Engineer: The target is the arginine transport ATP-binding protein ArtM from Promicromonosporaceae: MNALVEVTAASRTHGTVQVLAPTSLCLGAGQGAAVVGANGAGKSTLLRLVAGTDTPTAGTVTVLGLAAVDARLRRRTQVSRLLGAAPTYPDLTVAEHLRLVEVAWGGHHPGPGVDEALAGAHLERVRDQYPGELSSGESQLFALALTLYRPAALVLLDEPEQRLDAVWRDVARRLVLAALDRGRTVLAATHDPGLRDALADRGPVVELAAPAR

The starting nanobody, numbered sequentially along its chain, is: QVQLQESGGGLVMTGGSLRLSCAVSGRTSSVLAMAWFRQAPGKEREFVSGMELLVSYKYSADSVKDRFTISRDKTKNTVYLQMNSLKPEDTAVYYCAADVVFEFGEITDPDDYDYWGQGTQVTVSS

The predicted pose of the binder on its target:
């Protein structure tokens, strides 16, 4: 099985401060992996290295057969990411955002349709609302649903459960698992034990060590 | 697959105006966003103004948002940058860029743009 993501002893240091200790992982097509560790252990840093928006101080990061920074430039349609706040258009409704993804994919969006995606995210009641009208939990599920609605083979998620209560965390977990069931590959940084355990059945769990001083 | 050609640059006095044009050809239907960037001598290329074409959503850098306006003539496949109240600090080579990969949000990073024009010089004299 060829790896979609291959991280080999990658570390990151800013000045004299190590923010990610040397870390390795191998994620094959169709697998899910959880990145776990204490706050400040480098979970978001690892996700940024894989996304190609940061460069490792040592080691290597290969994504979709290229150095991660090159994959960011040349494999953009194959990677979808939720790394921090999800940008939205204040003048489009929830449903219109999803429809925009369908249009942008040029009639080749493999599904699900907009209604099915909204139902899976429990957003059907707010389909005609604008992003500024959503609760914080609805906003986070909307961001996750949008990220997953882009039909990229590789999905990078930084704490997709953040700001969610237990019920909404269960919805987020099921959305991630559904993406894996459709054959997508998911790398998720998470503090949620439910998501970690679900991903452990689908691939590696990478526990980040505290960085050296 | 997408070609971009800027025009309309030149020399202008402080306080003056210019309109830059970016003609888009090739696979124009694949273009999902357009932006203007600029690069002054010895500086990094920086975002000026951009537009999501499917929804006509516009965004501009804070330093120019009250003075510069991006617009589109769909029938001519041309994107414009109207620059008013020009300052010497606006002197730069201005580049048009096209994005053919949809991502939500304001796309201000040059690395998010797939195609680039050759650039047009704008010089604002005192």
């Amino acid at each position: 099985m060829n790896a979609l993501v291959e991280v080999t002893a990658a570390s990151r240091t800013h000045g004299t401060v190590q923010v990610l200790a040397p870390t390795s992982l191998c994620l094959g097509a169709g697998q899910g992996a959880a990145v776990v560790g204490a706050n400040g252990a480098g979970k978001s840093t690892l996700l940024r290295l894989v996304a190609g928006t940061d460069t490792p101080t040592a080691g290597t990061v290969t994504v979709l057969g290229l150095a991660a920074v090159d994959a960011r430039l040349r494999r953009r349609t194959q990677v979808s990411r939720l790394l921090g706040a999800a940008p939205t258009y204040p003048d489009l409704t929830v449903a219109e955002h999803l429809r925009l993804v369908e249009v942008a994919w040029g009639g080749h969006h493999p599904g699900p349709g907009v209604d099915e995606a909204l139902a899976g995210a429990h957003l059907e009641r707010v389909r005609d609302q604008y992003p500024g009208e959503l609760s914080s939990g609805e906003s986070q599920l909307f961001a996750l649903a949008l990220t997953l609605y882009r039909p990229a083979a590789l999905v990078l998620l930084d704490e997709p459960e953040q700001r969610l209560d237990a019920v909404w965390r269960d919805v987020a977990r099921r959305l991630v698992l559904a993406a894996l069931d459709r054959g997508r590959t998911v790398l998720a940084a998470t503090h949620d034990p439910g998501l970690r355990d679900a991903l452990a059945d689908r691939g590696p769990v990478v526990e980040l060590a505290a960085p050296a001083r | 697959q997408v070609q971009l050609q800027e025009s309309g640059g030149g020399l202008v006095m402080t306080g003056g105006s210019l309109r830059l044009s970016c003609a888009v050809s090739g696979r124009t239907s694949s273009v999902l966003a357009m932006a203007w960037f600029r690069q002054a001598p010895g500086k990094e290329r920086e975002f000026v103004s951009g537009m999501e074409l499917l929804v006509s959503y516009k965004y501009s850098a804070d330093s120019v948002k009250d003075r510069f306006t991006i617009s589109r003539d769909k029938t001519k496949n041309t994107v414009y940058l109207q620059m008013n109240s020009l300052k010497p600090e606006d002197t730069a080579v201005y580049y048009c860029a096209a994005d053919v990969v949809f991502e939500f949000g304001e796309i201000t990073d040059p690395d998010d743009y797939d195609y680039w024009g050759q650039g047009t010089q704008v010089t604002v004299s005192s």

Analyst: All structures here are modelled, and the effects on binding are estimates that no experiment has tested.

Engineer: The first mutant has F102Y and Y113R in CDR3. The phenylalanine rests against target L100, V101 and A104 and makes a backbone hydrogen bond with R150, while the old tyrosine grazes target R76. What happens?

Analyst: There is a large predicted loss, so the starting design remains the current lead. The mutant cannot be placed reliably, leaving no contacts to explain it. An added hydroxyl may suit that hydrophobic patch poorly, and arginine may repel target R76.

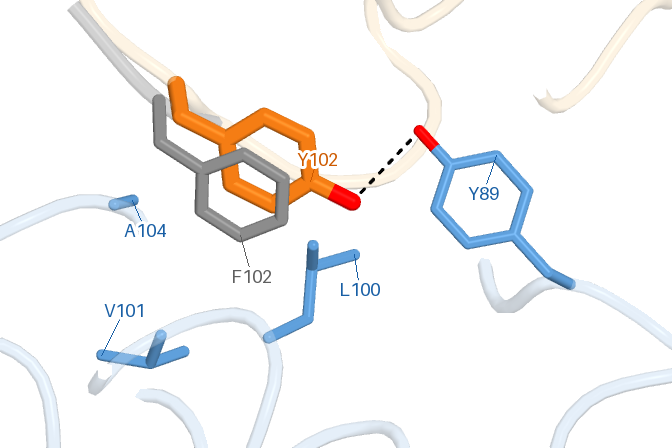
F102Y beside target Y89, L100, V101 and A104, with the old side chain gray, the new one orange and target residues blue. Each close-up shows one of several predicted models, with close polar atoms joined by dashes; the text follows the consensus of the predictions, so the two can differ.

Engineer: What about E52Q in CDR2 with F104I in CDR3? The glutamate hydrogen-bonds to target Y89, and the phenylalanine sits among target P87, Y89, H97, L100, V101 and L146.

Analyst: The modelled interaction gets stronger, and both substitutions carry forward. Glutamine keeps the hydrogen bond, and isoleucine touches target Y89, H97, V101 and L146. Binder G105 gains a backbone hydrogen bond to target Y89, though some links to target R76 and V103 disappear. A smaller hydrophobic residue may let the loop settle better, but either substitution could be responsible.

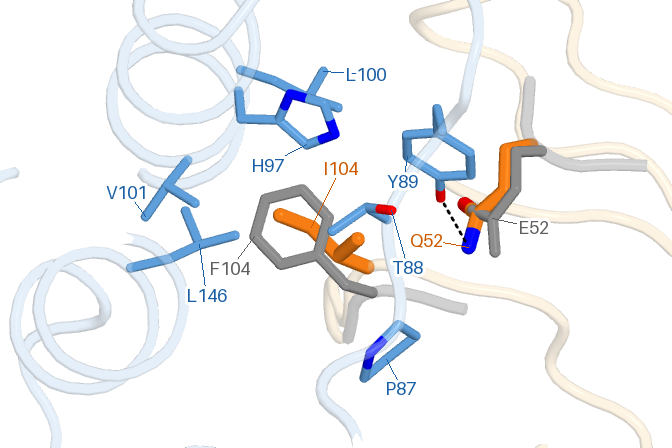
F104I and E52Q with target residues including Y89, H97, V101 and L146.

Engineer: Next are F102L and P110E in CDR3. The phenylalanine still covers target L100, V101 and A104, and the proline has no lasting contact.

Analyst: The predicted effect is negative, so neither is kept. Leucine reaches the same residues, and glutamate finds no partner. Among other shifts, binder Q52 loses its hydrogen bond to target Y89. Leucine may fill the patch less well than an aromatic ring.

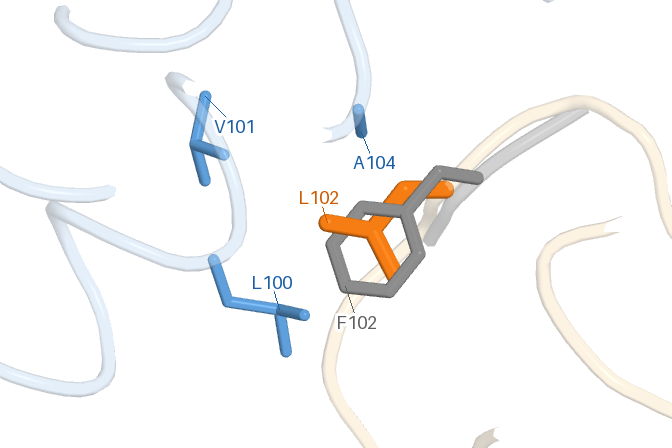
F102L beside target L100, V101 and A104.

Engineer: How do L32K in CDR1 and D111E in CDR3 fare? In the current lead, the leucine only brushes target A104, and the aspartate lies against target L73.

Analyst: They bring a predicted gain, and this mutant becomes the current lead. Lysine stays peripheral, but the new glutamate forms a salt bridge with target R72, and binder E103 adds one with target R150. The longer acid plausibly reaches this basic surface more easily, though its effect is not isolated.

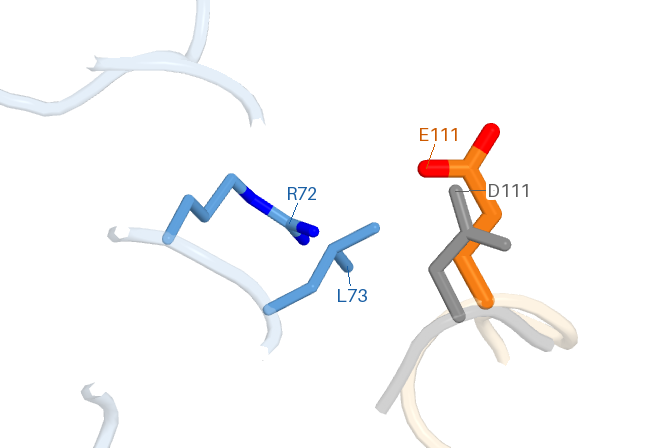
D111E beside target R72 and L73.

Engineer: And K32R with F102E? The CDR1 lysine skims target A104, while the CDR3 phenylalanine presses against target L100 and A104.

Analyst: The pair is predicted to be strongly deleterious and is dropped. No dependable binding arrangement emerges, so I can only infer that putting a charge against a nonpolar stretch of helix is costly.

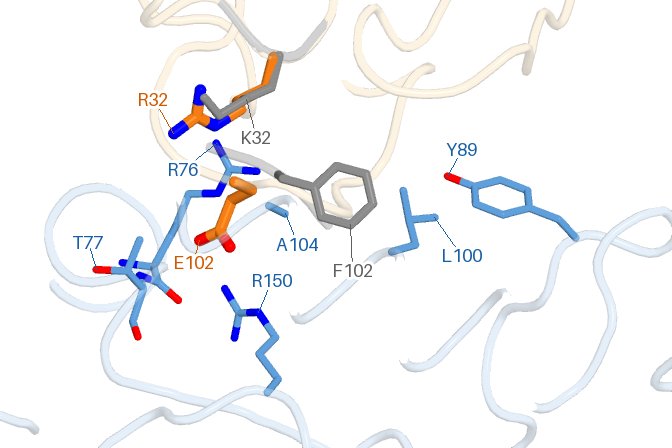
F102E and K32R laid onto the earlier design's pose, with target residues including R76, L100, A104 and R150.

Engineer: What do S56G and K58T do? Neither original CDR2 residue touches the target consistently.

Analyst: They are predicted to be neutral, and the current lead stands. The replacements make no steady contact either, which probably explains the tolerance.

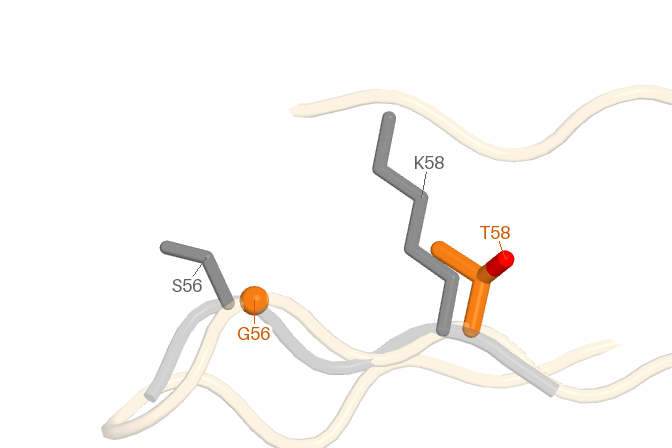
S56G and K58T, with no target residue near enough to draw.

Engineer: Consider V55I in CDR2 and D112G in CDR3. The valine touches target Y89 and L100. The aspartate forms salt bridges with target R72 and R76, plus a backbone hydrogen bond with the latter.

Analyst: The modelled interaction gets much weaker, so both are discarded. Isoleucine touches target L92 and L100. Glycine keeps the backbone bond but loses the salt bridges, and new ones from binder E106 and D114 apparently cannot compensate. Removing the acid and loosening the loop is the likelier cause.

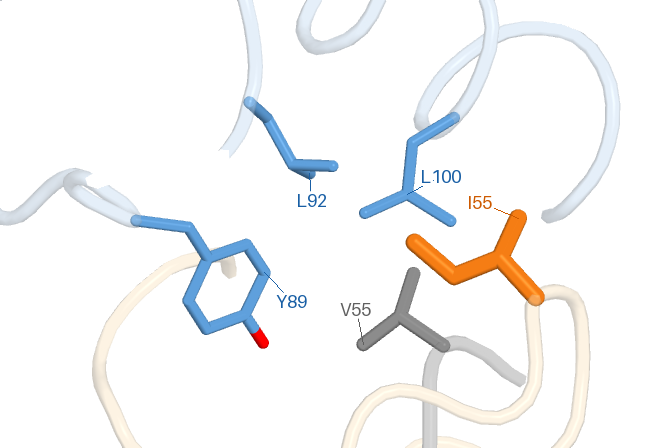
V55I beside target Y89, L92 and L100.

Engineer: What about V101Q and I104V in CDR3? The original valine lies against target R76 and T77, and the isoleucine against target T88, Y89, H97 and L146.

Analyst: The predicted loss is large, and the current lead is unchanged. The mutant's placement is too uncertain to read contacts from. The shorter valine may underfill the pocket, or polar glutamine may disrupt packing against the target's helix.

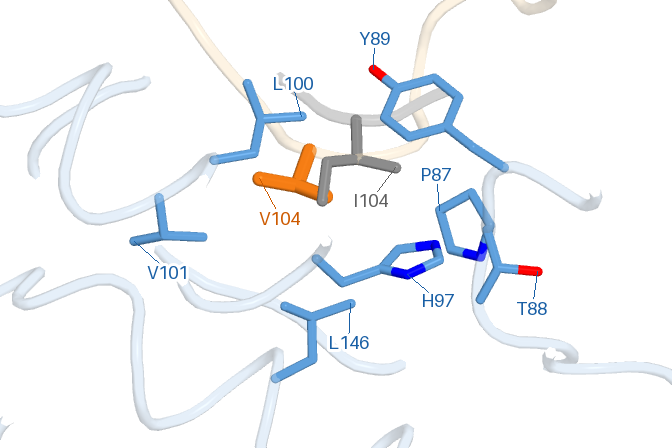
I104V with target residues including T88, Y89, H97 and L146.

Engineer: Next come Y57R in CDR2 and D114Q in CDR3. The tyrosine contacts target Y89 and D91, while the aspartate now has no steady partner.

Analyst: The predicted effect is positive, and both join the current lead. Arginine stays against target Y89 and adds a salt bridge with D91. Glutamine meets target L73, and binder V101 regains its backbone hydrogen bond to target R76. Arginine seems to suit a spot offering both a ring and an acid, although glutamine may share the credit.

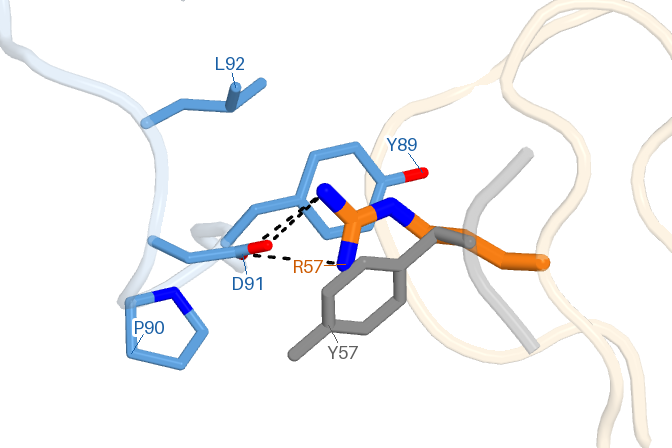
Y57R beside target Y89, P90, D91 and L92.

Engineer: How about I104L and D109F in CDR3? The isoleucine nestles among target T88, Y89, H97, L100 and L146, and the aspartate pairs with target R72.

Analyst: This mutant is predicted to be deleterious and is set aside. Leucine picks up target P87 but gives up T88 and L100, and phenylalanine hardly reaches target R72. The lost salt bridge, the altered pocket fit or both could account for it.

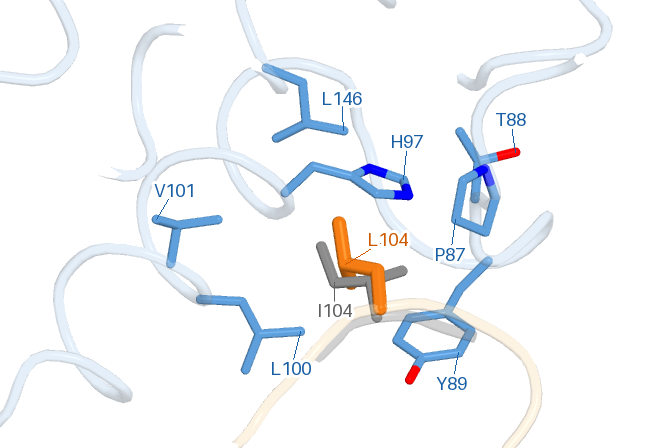
I104L with target residues including P87, Y89, H97 and L146.

Engineer: What follows from V55F in CDR2 and D99T in CDR3? The valine touches target L100, and the aspartate makes a salt bridge with target R76.

Analyst: The modelled interaction is about the same, so the current lead stays. Phenylalanine reaches target Y89 as well as L100, threonine has no stable contact, and binder E103 loses its bridge to target R81. Extra packing may offset the lost charge pairing, or neither may matter much.

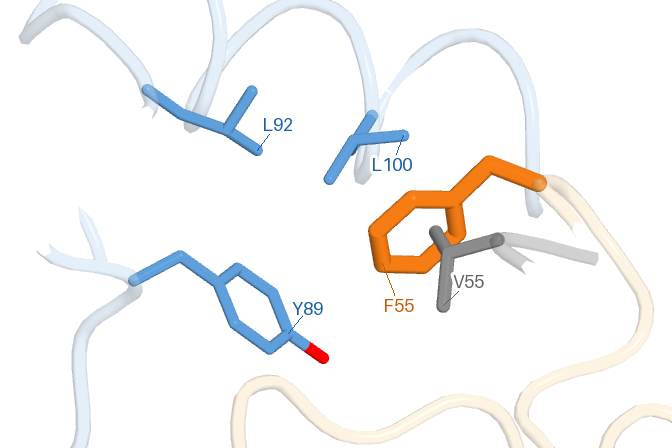
V55F beside target Y89, L92 and L100.

Engineer: And R57W with I104F? The CDR2 arginine engages target Y89 and D91, while the CDR3 isoleucine occupies the pocket around target H97 and L146.

Analyst: The predicted effect is strongly negative, and neither is retained. Tryptophan touches target Y89 but cannot form the salt bridge with D91, and binder D112 loses its bridge to target R76. Phenylalanine recovers its starting contacts. The missing charge pairs are a plausible cause, though the bulkier pocket residue may contribute.

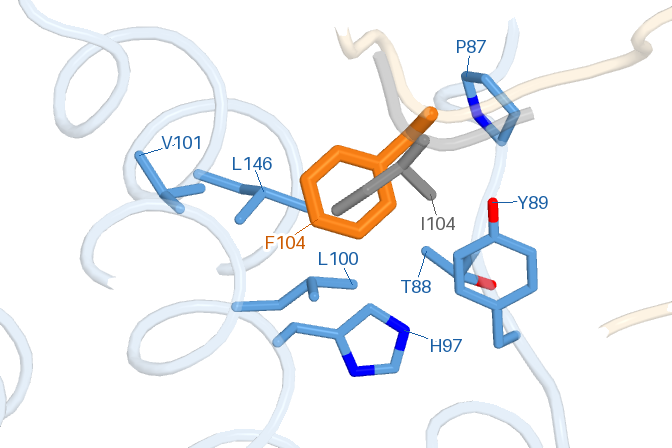
I104F with target residues including P87, Y89, H97, V101 and L146.

Engineer: Now take V55I in CDR2 with E103R in CDR3. The valine contacts target L100, and the glutamate bridges to target R76, R81 and R150.

Analyst: The modelled interaction gets weaker, leaving the current lead in place. Isoleucine touches target Y89 and L100, while the new arginine forfeits those bridges and sits near the like charge of target R76. Reversing the charge within this basic cluster is the likely problem.

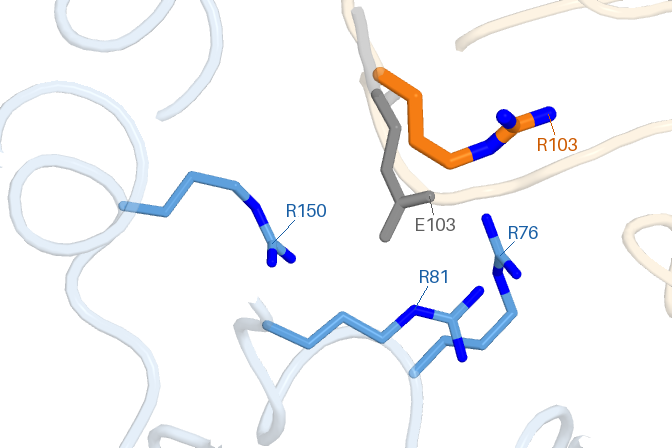
E103R beside target R76, R81 and R150.

Engineer: What about Q52I in CDR2 and G105F in CDR3? The glutamine hydrogen-bonds to target Y89, and the glycine lightly touches target P87 and Y89.

Analyst: A large predicted loss rules the pair out. The complex is too uncertain for contacts to show why. Isoleucine's side chain cannot make the hydrogen bond, and phenylalanine may crowd the loop or prevent a backbone shape that glycine allows.

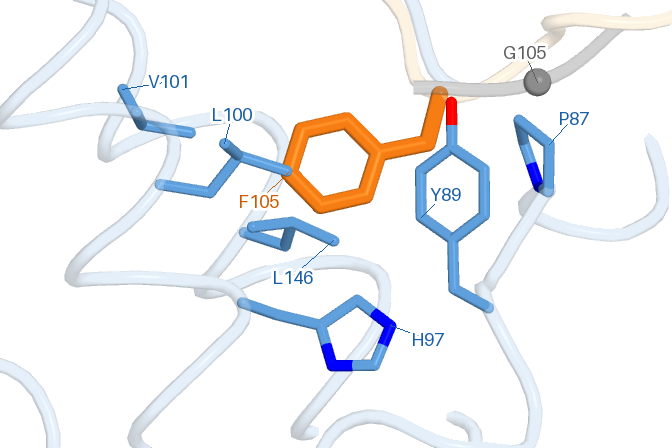
G105F with target residues including P87, Y89 and H97.

Engineer: How do R57L and Y59H in CDR2 fare? The arginine lies against target Y89 and pairs with D91, while the tyrosine just brushes target Y89.

Analyst: The modelled interaction gets far weaker, so both are dropped. Leucine keeps contact with target Y89 but not D91, histidine has no steady partner, and binder D112 again loses its bridge to target R76. The resemblance to the tryptophan mutant suggests that the arginine's charge matters, though neither mutant isolates it.

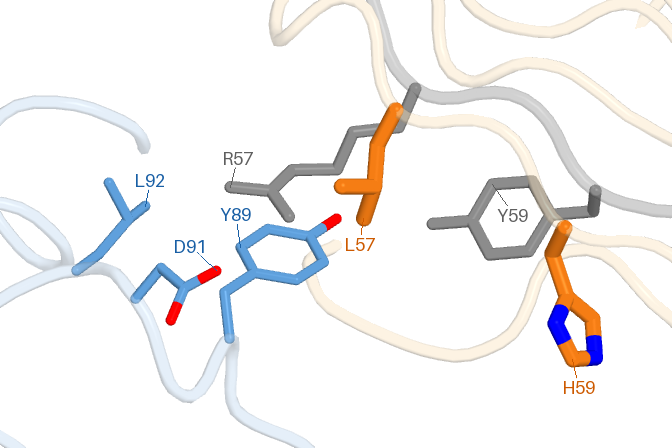
R57L and Y59H beside target Y89, D91 and L92.

Engineer: Which design is best overall?

Analyst: The one carrying L32K, E52Q, Y57R, F104I, D111E and D114Q, with a large predicted gain over the start and a confidently modelled interface. Its sequence is: QVQLQESGGGLVMTGGSLRLSCAVSGRTSSVKAMAWFRQAPGKEREFVSGMQLLVSRKYSADSVKDRFTISRDKTKNTVYLQMNSLKPEDTAVYYCAADVVFEIGEITDPEDYQYWGQGTQVTVSS

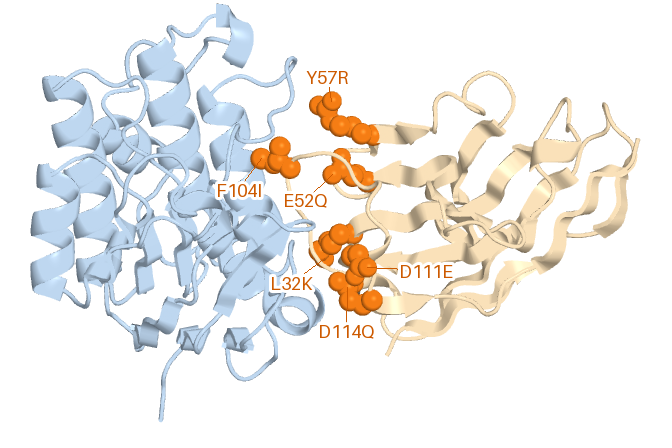
The final complex, with the target pale blue, the binder pale orange and side chains that differ from the start as orange spheres.

Engineer: What does this target want from a binder?

Analyst: The predictions favor an acidic CDR3 facing the target's arginines: binder E103 meets target R76, R81 and R150, binder D112 meets target R72 and R76, and binder D109 meets target R72. They also favor well-fitted hydrophobic residues, with binder F102 on target L100 and A104, binder I104 among target Y89, H97 and L146, and binder V101 against target R76 and T77. In CDR2, they favor Q52 hydrogen-bonding to target Y89 and R57 pairing with target D91.

Because the substitutions come in pairs, each single-position preference is an inference. Within that limit, the predictions argue against removing those charges, making binder positions 101 or 102 more polar, changing the shape of its I104, or adding bulk at its G105.